# Antibody Fv edits against a Bacillaceae UPF0223 family protein

The target was a UPF0223 family protein from Bacillaceae: MSDQVYFPISQNWSTEEVIDVVQFFEVVHQAYMKGASREEIMSAYRAFQQVVPSKSEEKQHFKEYEKQSGEIPFYVVRNAKQAKAGAIIRMN

Starting Fv, numbered sequentially along each chain: VH: EVQLLESGGGLVQPGGSLRLSCAVSGITYSNPFMNWVRQAPGKGLEWIGIIIGPIAYNYATWAKGRFTISRDNSKNTVYLQMNSLRAEDTAVYYCARFERDPDSTITLDLWGQGTLVTVSS VL: DIQMTQSPSSVSASVGDRVTITCQSSPSNSKIRKSWYQQKPGKAPKLLIYEISTLQSGVPSRFSGSGSGTDFTLTISSLQPEDFATYYCGGLDLSLLIGTFGGGTKVEIK

The two are predicted to dock like this:
């Protein structure tokens, strides 16, 4: 499996919007590596949602990321939502 | 004022390896959009690759497999690892990035001064 | 990969001349962010124009950019002594994470 991840970045996104989208997936990856705090995940997810407010588009981006990485952003966000303040989310 | 400084160039034998560094100094919060560009003596500019973050990067087709871009956030430094070097890799190597500030423009608006790599026996 | 076909490869001109340099991106319909760079001997390239026609801060108004679709141009309306340099068109596509440059145009004193 390639270590590279291609992000299907919209041509209409500003530089700041691209950064927010990329940063969310970076935090998802962190949760699969050493873990990420609930607060980091939720903050990054809220920033992602400002760029991609449509749930159907969110699912498309999540699926594309999963296809390339094997990591599942939906489970990372779900686990963070269910966690108590200060929890560290670690994926297997 | 943000500045980029390349280092690590020098003379290397064919088949050898070399790692270049691009240090970022000045007022910056985060800079995920770092590029490497090279220029052989008397030739034009040639884009090598881009790194946004640990999992978001790409390379020119000719560079894949021999060149690797990486970063160390703790040192605010981006690296270019070059392996299996050949005479045609002789060039000045530049790092370049997008300024994050108010233009919201995606272009190479900040360049370092370059570091020379010479591949010769 | 994205290609930038830049012409001419060189221009011999006098101070005061109007100089036009052209660039064509391929494949067609690509949404590459397009720009122009100036490079003097021994120096790093400097951004002149971005997004086809917007001047970078500090760039003299004698420089202008125009274009539509895959074709875009750099024009120097009245060449000055400090404008003798090599000019590159460039492009970057963040959706593909691919960059490219044209072959360059050397503007020389006649």
């Amino acid at each position: 499996m390639s270590d590279q991840v291609y992000f299907p970045i919209s041509q209409n996104w500003s530089t700041e919007e691209v950064i927010d989208v990329v940063q969310f997936f970076e935090v998802v990856h962190q949760a699969y590596m050493k873990g990420a705090s609930r607060e980091e995940i939720m903050s990054a997810y809220r920033a992602f949602q400002q760029v991609v407010p449509s749930k159907s588009e969110e699912k498309q981006h999540f699926k594309e990321y999963e296809k390339q990485s094997g990591e599942i952003p939906f489970y990372v966000v779900r686990n963070a939502k269910q966690a108590k303040a200060g929890a560290i989310i670690r994926m297997n | 004022e943000v500045q980029l400084l390349e280092s690590g160039g020098g003379l290397v034998q064919p088949g050898g390896s070399l790692r270049l560094s691009c240090a970022v100094s000045g007022i910056t919060y985060s800079n995920p959009f770092m590029n490497w560009v090279r220029q052989a003596p008397g030739k034009g500019l040639e884009w090598i690759g881009i790194i946004i973050g640990p999992i978001a990067y790409n390379y020119a087709t000719w560079a894949k497999g021999r060149f690797t871009i990486s970063r160390d956030n703790s040192k605010n430094t981006v690296y270019l690892q070059m392996n299996s070097l050949r005479a045609e890799d002789t060039a000045v190597y530049y790092c370049a990035r997008f300024e994050r500030d108010p233009d919201s423009t995606i272009t190479l608006d900040l360049w370092g001064q370059g570091t020379l790599v010479t591949v010769s026996s | 990969d994205i290609q930038m076909t830049q012409s001419p490869s060189s221009v011999s001109a006098s101070v005061g001349d109007r100089v036009t340099i052209t660039c064509q991106s391929s494949p067609s319909n690509s949404k590459i962010r397009k720009s122009w760079y100036q490079q003097k001997p021994g120096k790093a390239p400097k951004l002149l124009i971005y997004e086809i026609s917007t001047l970078q801060s500090g760039v003299p108004s004698r420089f202008s950019g125009s274009g539509s679709g895959t074709d875009f141009t750099l024009t120097i309306s009245s060449l000055q002594p400090e404008d003798f340099a090599t000019y590159y068109c460039g492009g970057l596509d963040l959706s593909l994470l691919i960059g490219t440059f044209g072959g360059g145009t050397k503007v020389e004193i006649k």

All structures and changes in binding described here were predicted by computer, and none was measured experimentally.

## CDR-L3 and the target's N-terminal region

The light-chain S95I mutant underperformed the starting design in silico. S95 had only grazed I9 and Q11 in a target loop, and with isoleucine the complex could not be placed reliably. A side chain that branches close to the backbone may fit poorly here.

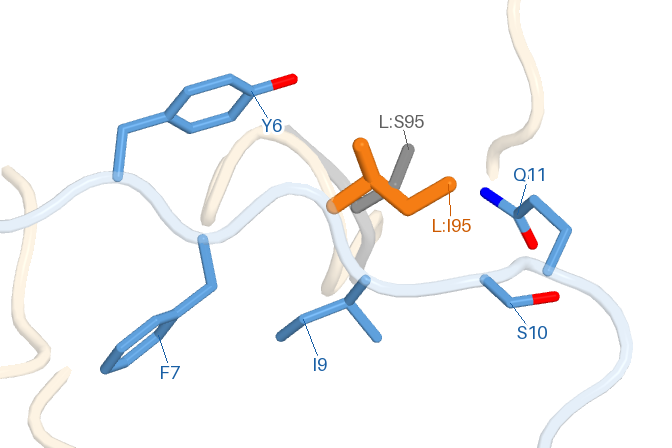
Light-chain S95I near target I9, S10 and Q11, with the old side chain gray, the new one orange and target residues blue. The close-ups each come from a single predicted structure, whose polar contacts are dashed; only those that persist from model to model count as bonds in the text.

The neighboring light-chain edit, L94Y, performed on a par with the starting design. Leucine had brushed target I9, whereas tyrosine rested against helical T15, and heavy-chain N58 picked up target V5. These contacts brought no net advantage, so L94 stayed.

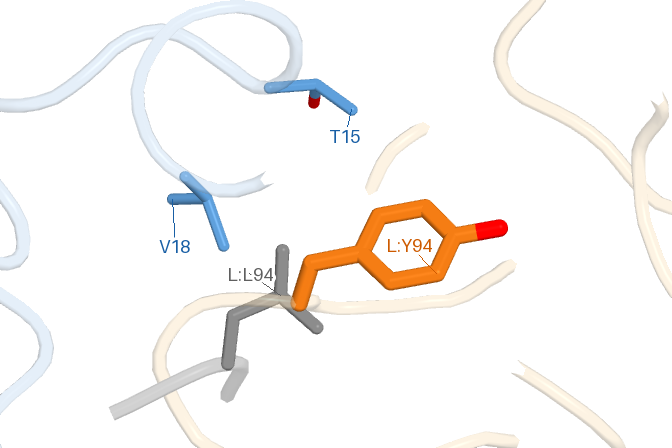
Light-chain L94Y with target T15 and V18.

Light-chain S95W underperformed in silico, and the starting design remained the current lead. Serine's faint contacts with target I9 and Q11 gave way to an uncertain binding arrangement. The double ring may have been too broad, although no dependable structure showed this.

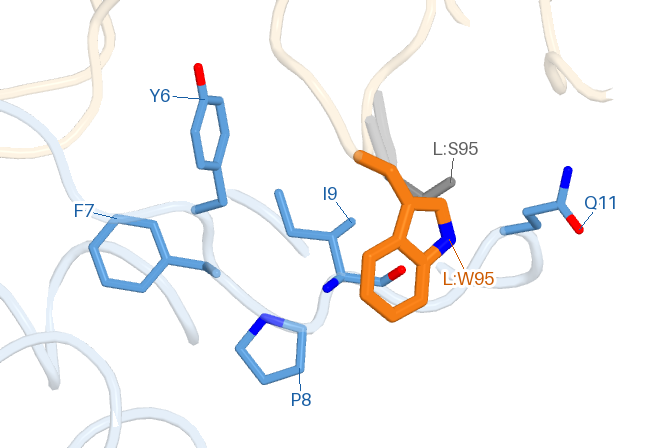
Light-chain S95W near target F7, I9 and Q11.

## CDR-H2, CDR-H1 and the target helices

Heavy-chain G53V, in CDR-H2, matched the current lead and was not retained. Glycine had hardly reached target E26, while valine lay against both V22 and E26. The binder also moved: heavy-chain R100 traded target I19 for E16, and heavy-chain S104 met S14. Gains and losses may have cancelled.

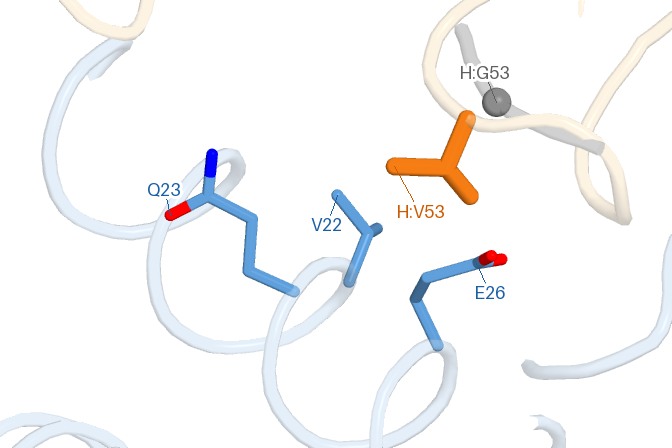
Heavy-chain G53V with target V22, Q23 and E26.

Arginine at the same position, heavy-chain G53R, underperformed in silico. Although a positive charge might seem to suit the target E26 that glycine had skimmed, no trustworthy arrangement emerged. The space may admit a compact valine but not a long, charged side chain.

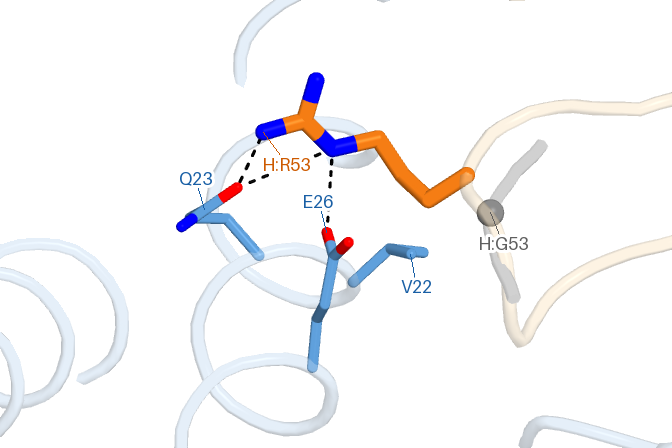
Heavy-chain G53R near target V22, Q23 and E26.

The heavy-chain A56F mutant outperformed the starting design in silico and became the current lead. Alanine had contacted only target F7. Phenylalanine kept that contact and extended to F25 and Y65, bridging the N-terminal loop and the helices. Its ring probably buried aromatic surface beyond the reach of a methyl group.

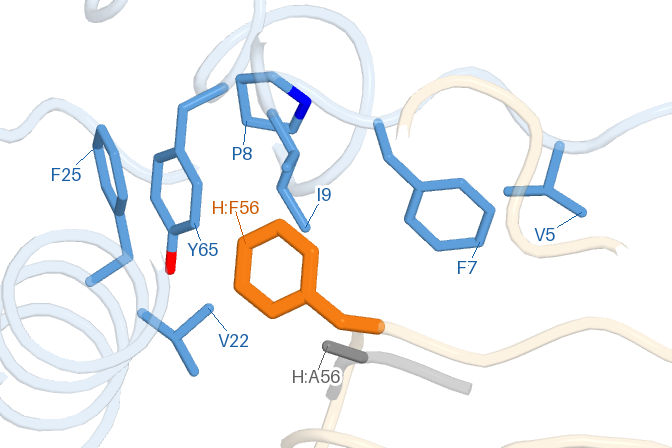
Heavy-chain A56F with target F7, F25 and Y65.

Added to that lead, heavy-chain N31I in CDR-H1 outperformed it in silico and was carried forward. Neither asparagine nor isoleucine touched the target consistently, so the effect appeared indirect. The binder resettled, bringing heavy-chain P54 against target F25 and heavy-chain I55 against F7 and Q68. Meanwhile, heavy-chain F56 left target Y65 and light-chain K31 left Q11. The contacts did not reveal what caused the movement.

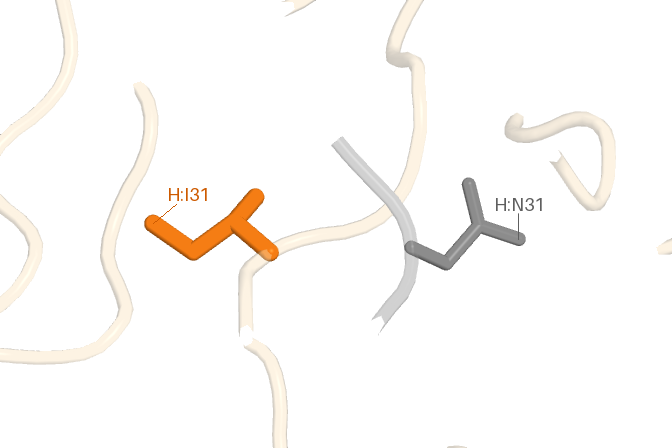
Heavy-chain N31I, with the old binder laid onto the new pose and no target residue near enough to draw.

With heavy-chain P54S, the design underperformed the current lead in silico. Proline had nestled against target F25, E26, H29 and Y65. Serine instead hydrogen-bonded to E26, including through its backbone, as did the backbone of heavy-chain I55. In the shifted complex, I55 lost target F7 and Q68, heavy-chain F33 moved from V22 to V18, and heavy-chain I31 reached Q23. The hydrogen bonds apparently could not replace proline's nonpolar surface and its restraint on the loop.

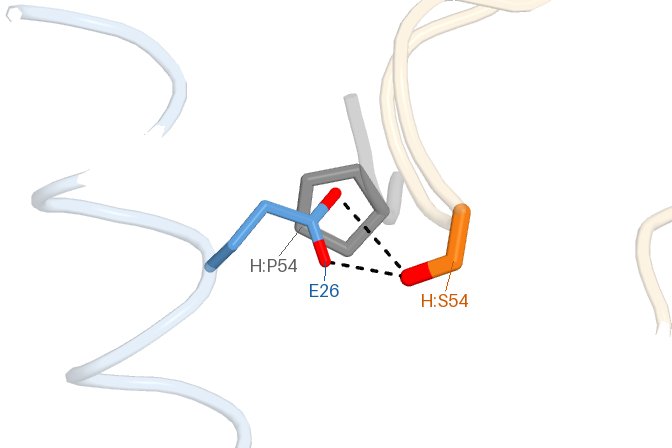
Heavy-chain P54S beside target E26, with the old binder laid onto the new pose.

Heavy-chain I52M left computed performance essentially unchanged, and I52 was kept. Both side chains leaned on target V22. Elsewhere, heavy-chain S30 and Y57 gained target E26 and V5, respectively, and light-chain R33 hydrogen-bonded to T15. Loss of the salt bridge between heavy-chain R100 and target E26 may have offset these additions.

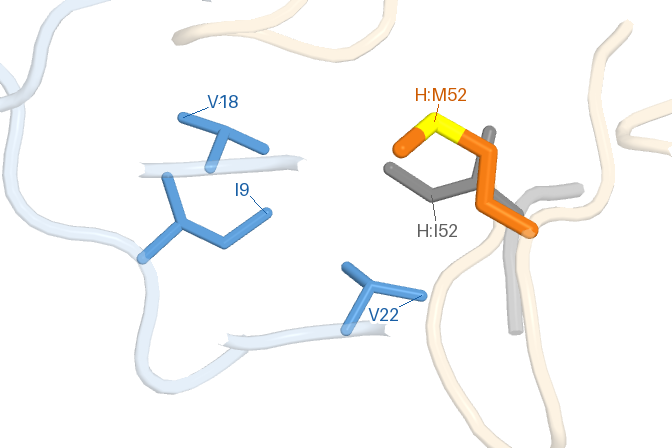
Heavy-chain I52M with target I9, V18 and V22.

The heavy-chain S30A mutant also ran level with the current lead and was set aside. Serine had skirted target E26 and Q30, whereas alanine sat against E26, and heavy-chain Y57 gained target V5. The serine hydroxyl therefore seemed dispensable.

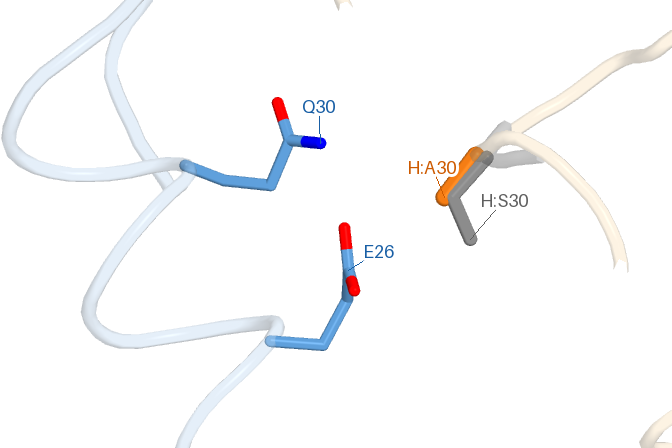
Heavy-chain S30A with target E26 and Q30.

## CDR-L3 and the loop around target Q11

Light-chain S95Y outperformed the current lead in silico and joined heavy-chain A56F and N31I. Serine had lightly touched target I9, S10, Q11 and V18. Tyrosine made fuller contact with all of them and hydrogen-bonded to the backbone of W13. Light-chain R33 also formed a hydrogen bond to target T15, light-chain L94 settled against T15, and heavy-chain P102 reached E16.

A single ring tipped with a hydroxyl plausibly suited this partly polar site better than isoleucine or tryptophan. However, those residues had been tested before the two heavy-chain edits, so the background may also have mattered.

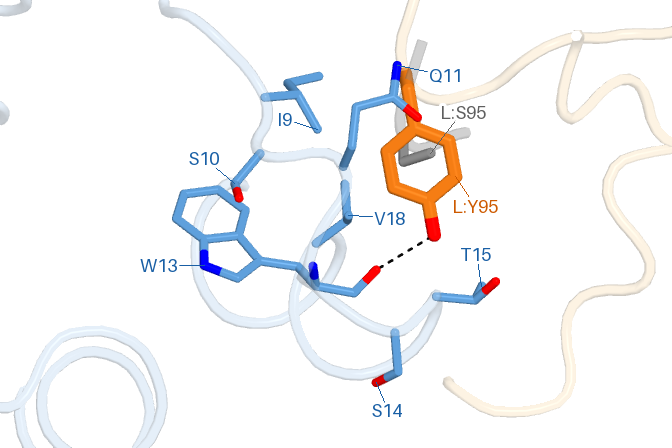
Light-chain S95Y with target I9, S10, Q11, W13 and V18.

## The heavy-chain side of the interface

Heavy-chain Y57K underperformed the current lead by a wide margin in silico. Tyrosine had lain against target Q4, while lysine scarcely reached V5. Heavy-chain I55, Y59 and R100 also lost their packing against target F7, Q4 and E26, respectively. The flat ring may have steadied CDR-H2 on the target's N-terminal segment in a way flexible lysine could not.

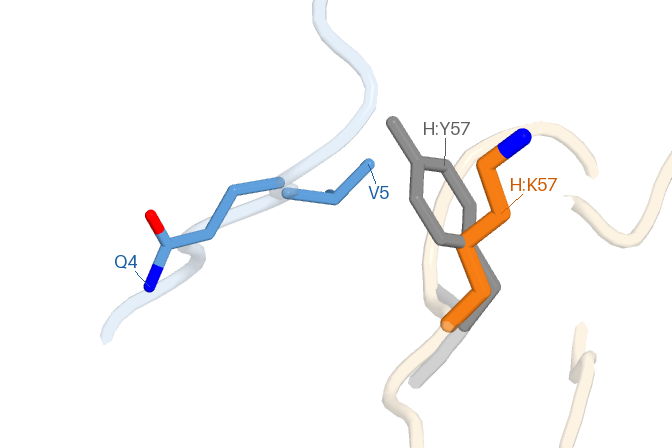
Heavy-chain Y57K with target Q4 and V5.

The heavy-chain S30R mutant markedly underperformed in silico. Serine had no persistent target contact in this lead, and arginine merely brushed Q23. The binder shifted, and although heavy-chain F33 gained target I19, heavy-chain Y59 lost Q4 and heavy-chain R100 lost both its packing and its salt bridge with E26. Since alanine had been tolerated, arginine's bulk or charge was the likely cause.

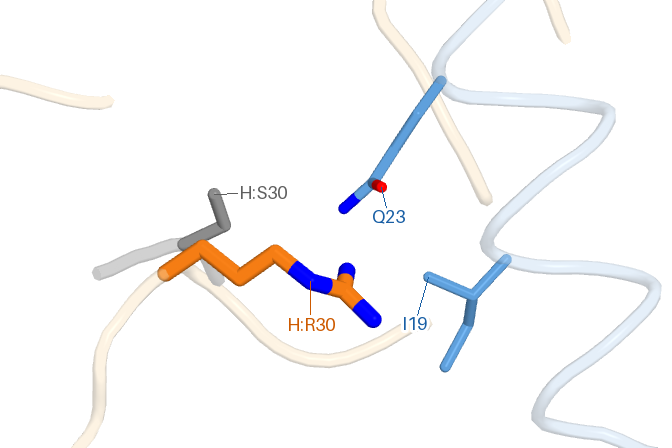
Heavy-chain S30R near target I19 and Q23, with the old binder laid onto the new pose.

Heavy-chain I55Q likewise underperformed severely in silico. Isoleucine had fitted against target F7, Y65, Q68 and S69, but the glutamine mutant yielded no reliable placement. A polar amide was probably a poor substitute for a hydrophobic side chain beside the aromatic rings.

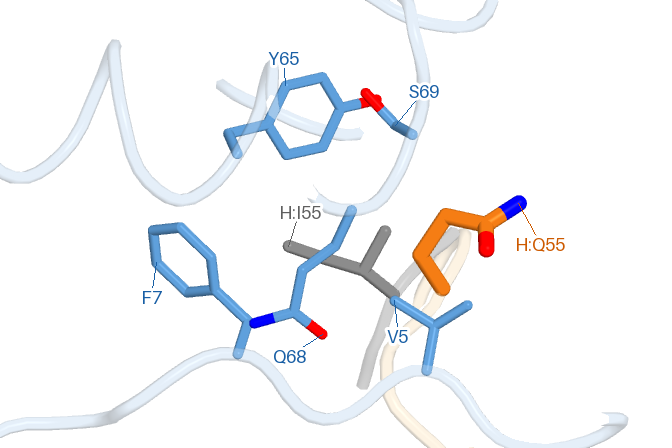
Heavy-chain I55Q near target F7, Y65, Q68 and S69.

For heavy-chain I52L, the result was a mutant that strongly underperformed in silico. Leucine contacted target V22 just as isoleucine had, and the only notable loss was the packing of heavy-chain R100 against E26. The contacts did not account for so large a drop. Because methionine had been tolerated in an earlier lead, side-chain shape may matter here beyond hydrophobicity.

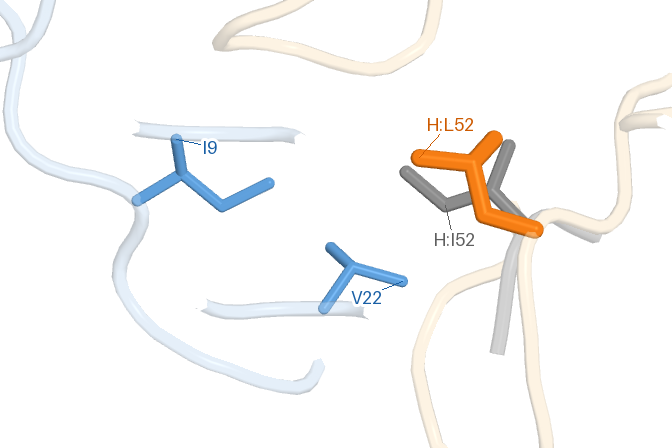
Heavy-chain I52L with target I9 and V22.

## The resulting complex

The best design combined heavy-chain N31I and A56F with light-chain S95Y. It far outperformed the starting design in silico, although its interface was predicted with only moderate confidence.

Final sequence: VH: EVQLLESGGGLVQPGGSLRLSCAVSGITYSIPFMNWVRQAPGKGLEWIGIIIGPIFYNYATWAKGRFTISRDNSKNTVYLQMNSLRAEDTAVYYCARFERDPDSTITLDLWGQGTLVTVSS VL: DIQMTQSPSSVSASVGDRVTITCQSSPSNSKIRKSWYQQKPGKAPKLLIYEISTLQSGVPSRFSGSGSGTDFTLTISSLQPEDFATYYCGGLDLYLLIGTFGGGTKVEIK

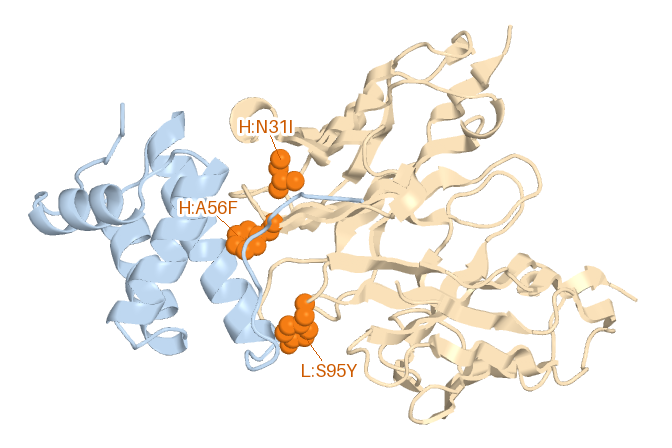
The final complex, with the target pale blue, the binder pale orange and side chains that differ from the start as orange spheres.

## What the target wants from a binder

The predictions favored nonpolar CDR-H2 side chains across the target's aromatic and helical surface. In the final model, heavy-chain F56 covered target F7, I9, V22 and F25, I55 contacted F7, Y65, Q68 and S69, and P54 met E26, H29 and Y65. Heavy-chain I52 and F33 rested on target V22, while the tyrosine rings of heavy-chain Y57 and Y59 lay against Q4. Isoleucine was preferred to asparagine at heavy-chain 31, apparently for indirect reasons.

At the target's I9–W13 loop, the models favored tyrosine at light-chain 95, combining ring packing with a hydrogen bond to the target backbone. Light-chain L94 and L97 supplied nonpolar contacts nearby, and light-chain K31 and R33 hydrogen-bonded to the target Q11 backbone and T15, respectively. Target E26 formed salt bridges with heavy-chain R100 and framework R71. Those arginines were never edited, but several of the poorest mutants weakened the R100 contact.

The predictions argued against serine at heavy-chain 54, glutamine at 55, lysine at 57, leucine at 52 and arginine at 30 or 53. Isoleucine and tryptophan at light-chain 95 were also disfavored, at least in the starting background. Overall, the models favored rings matched to the local surface, and an added contact or hydrogen bond did not by itself predict stronger binding.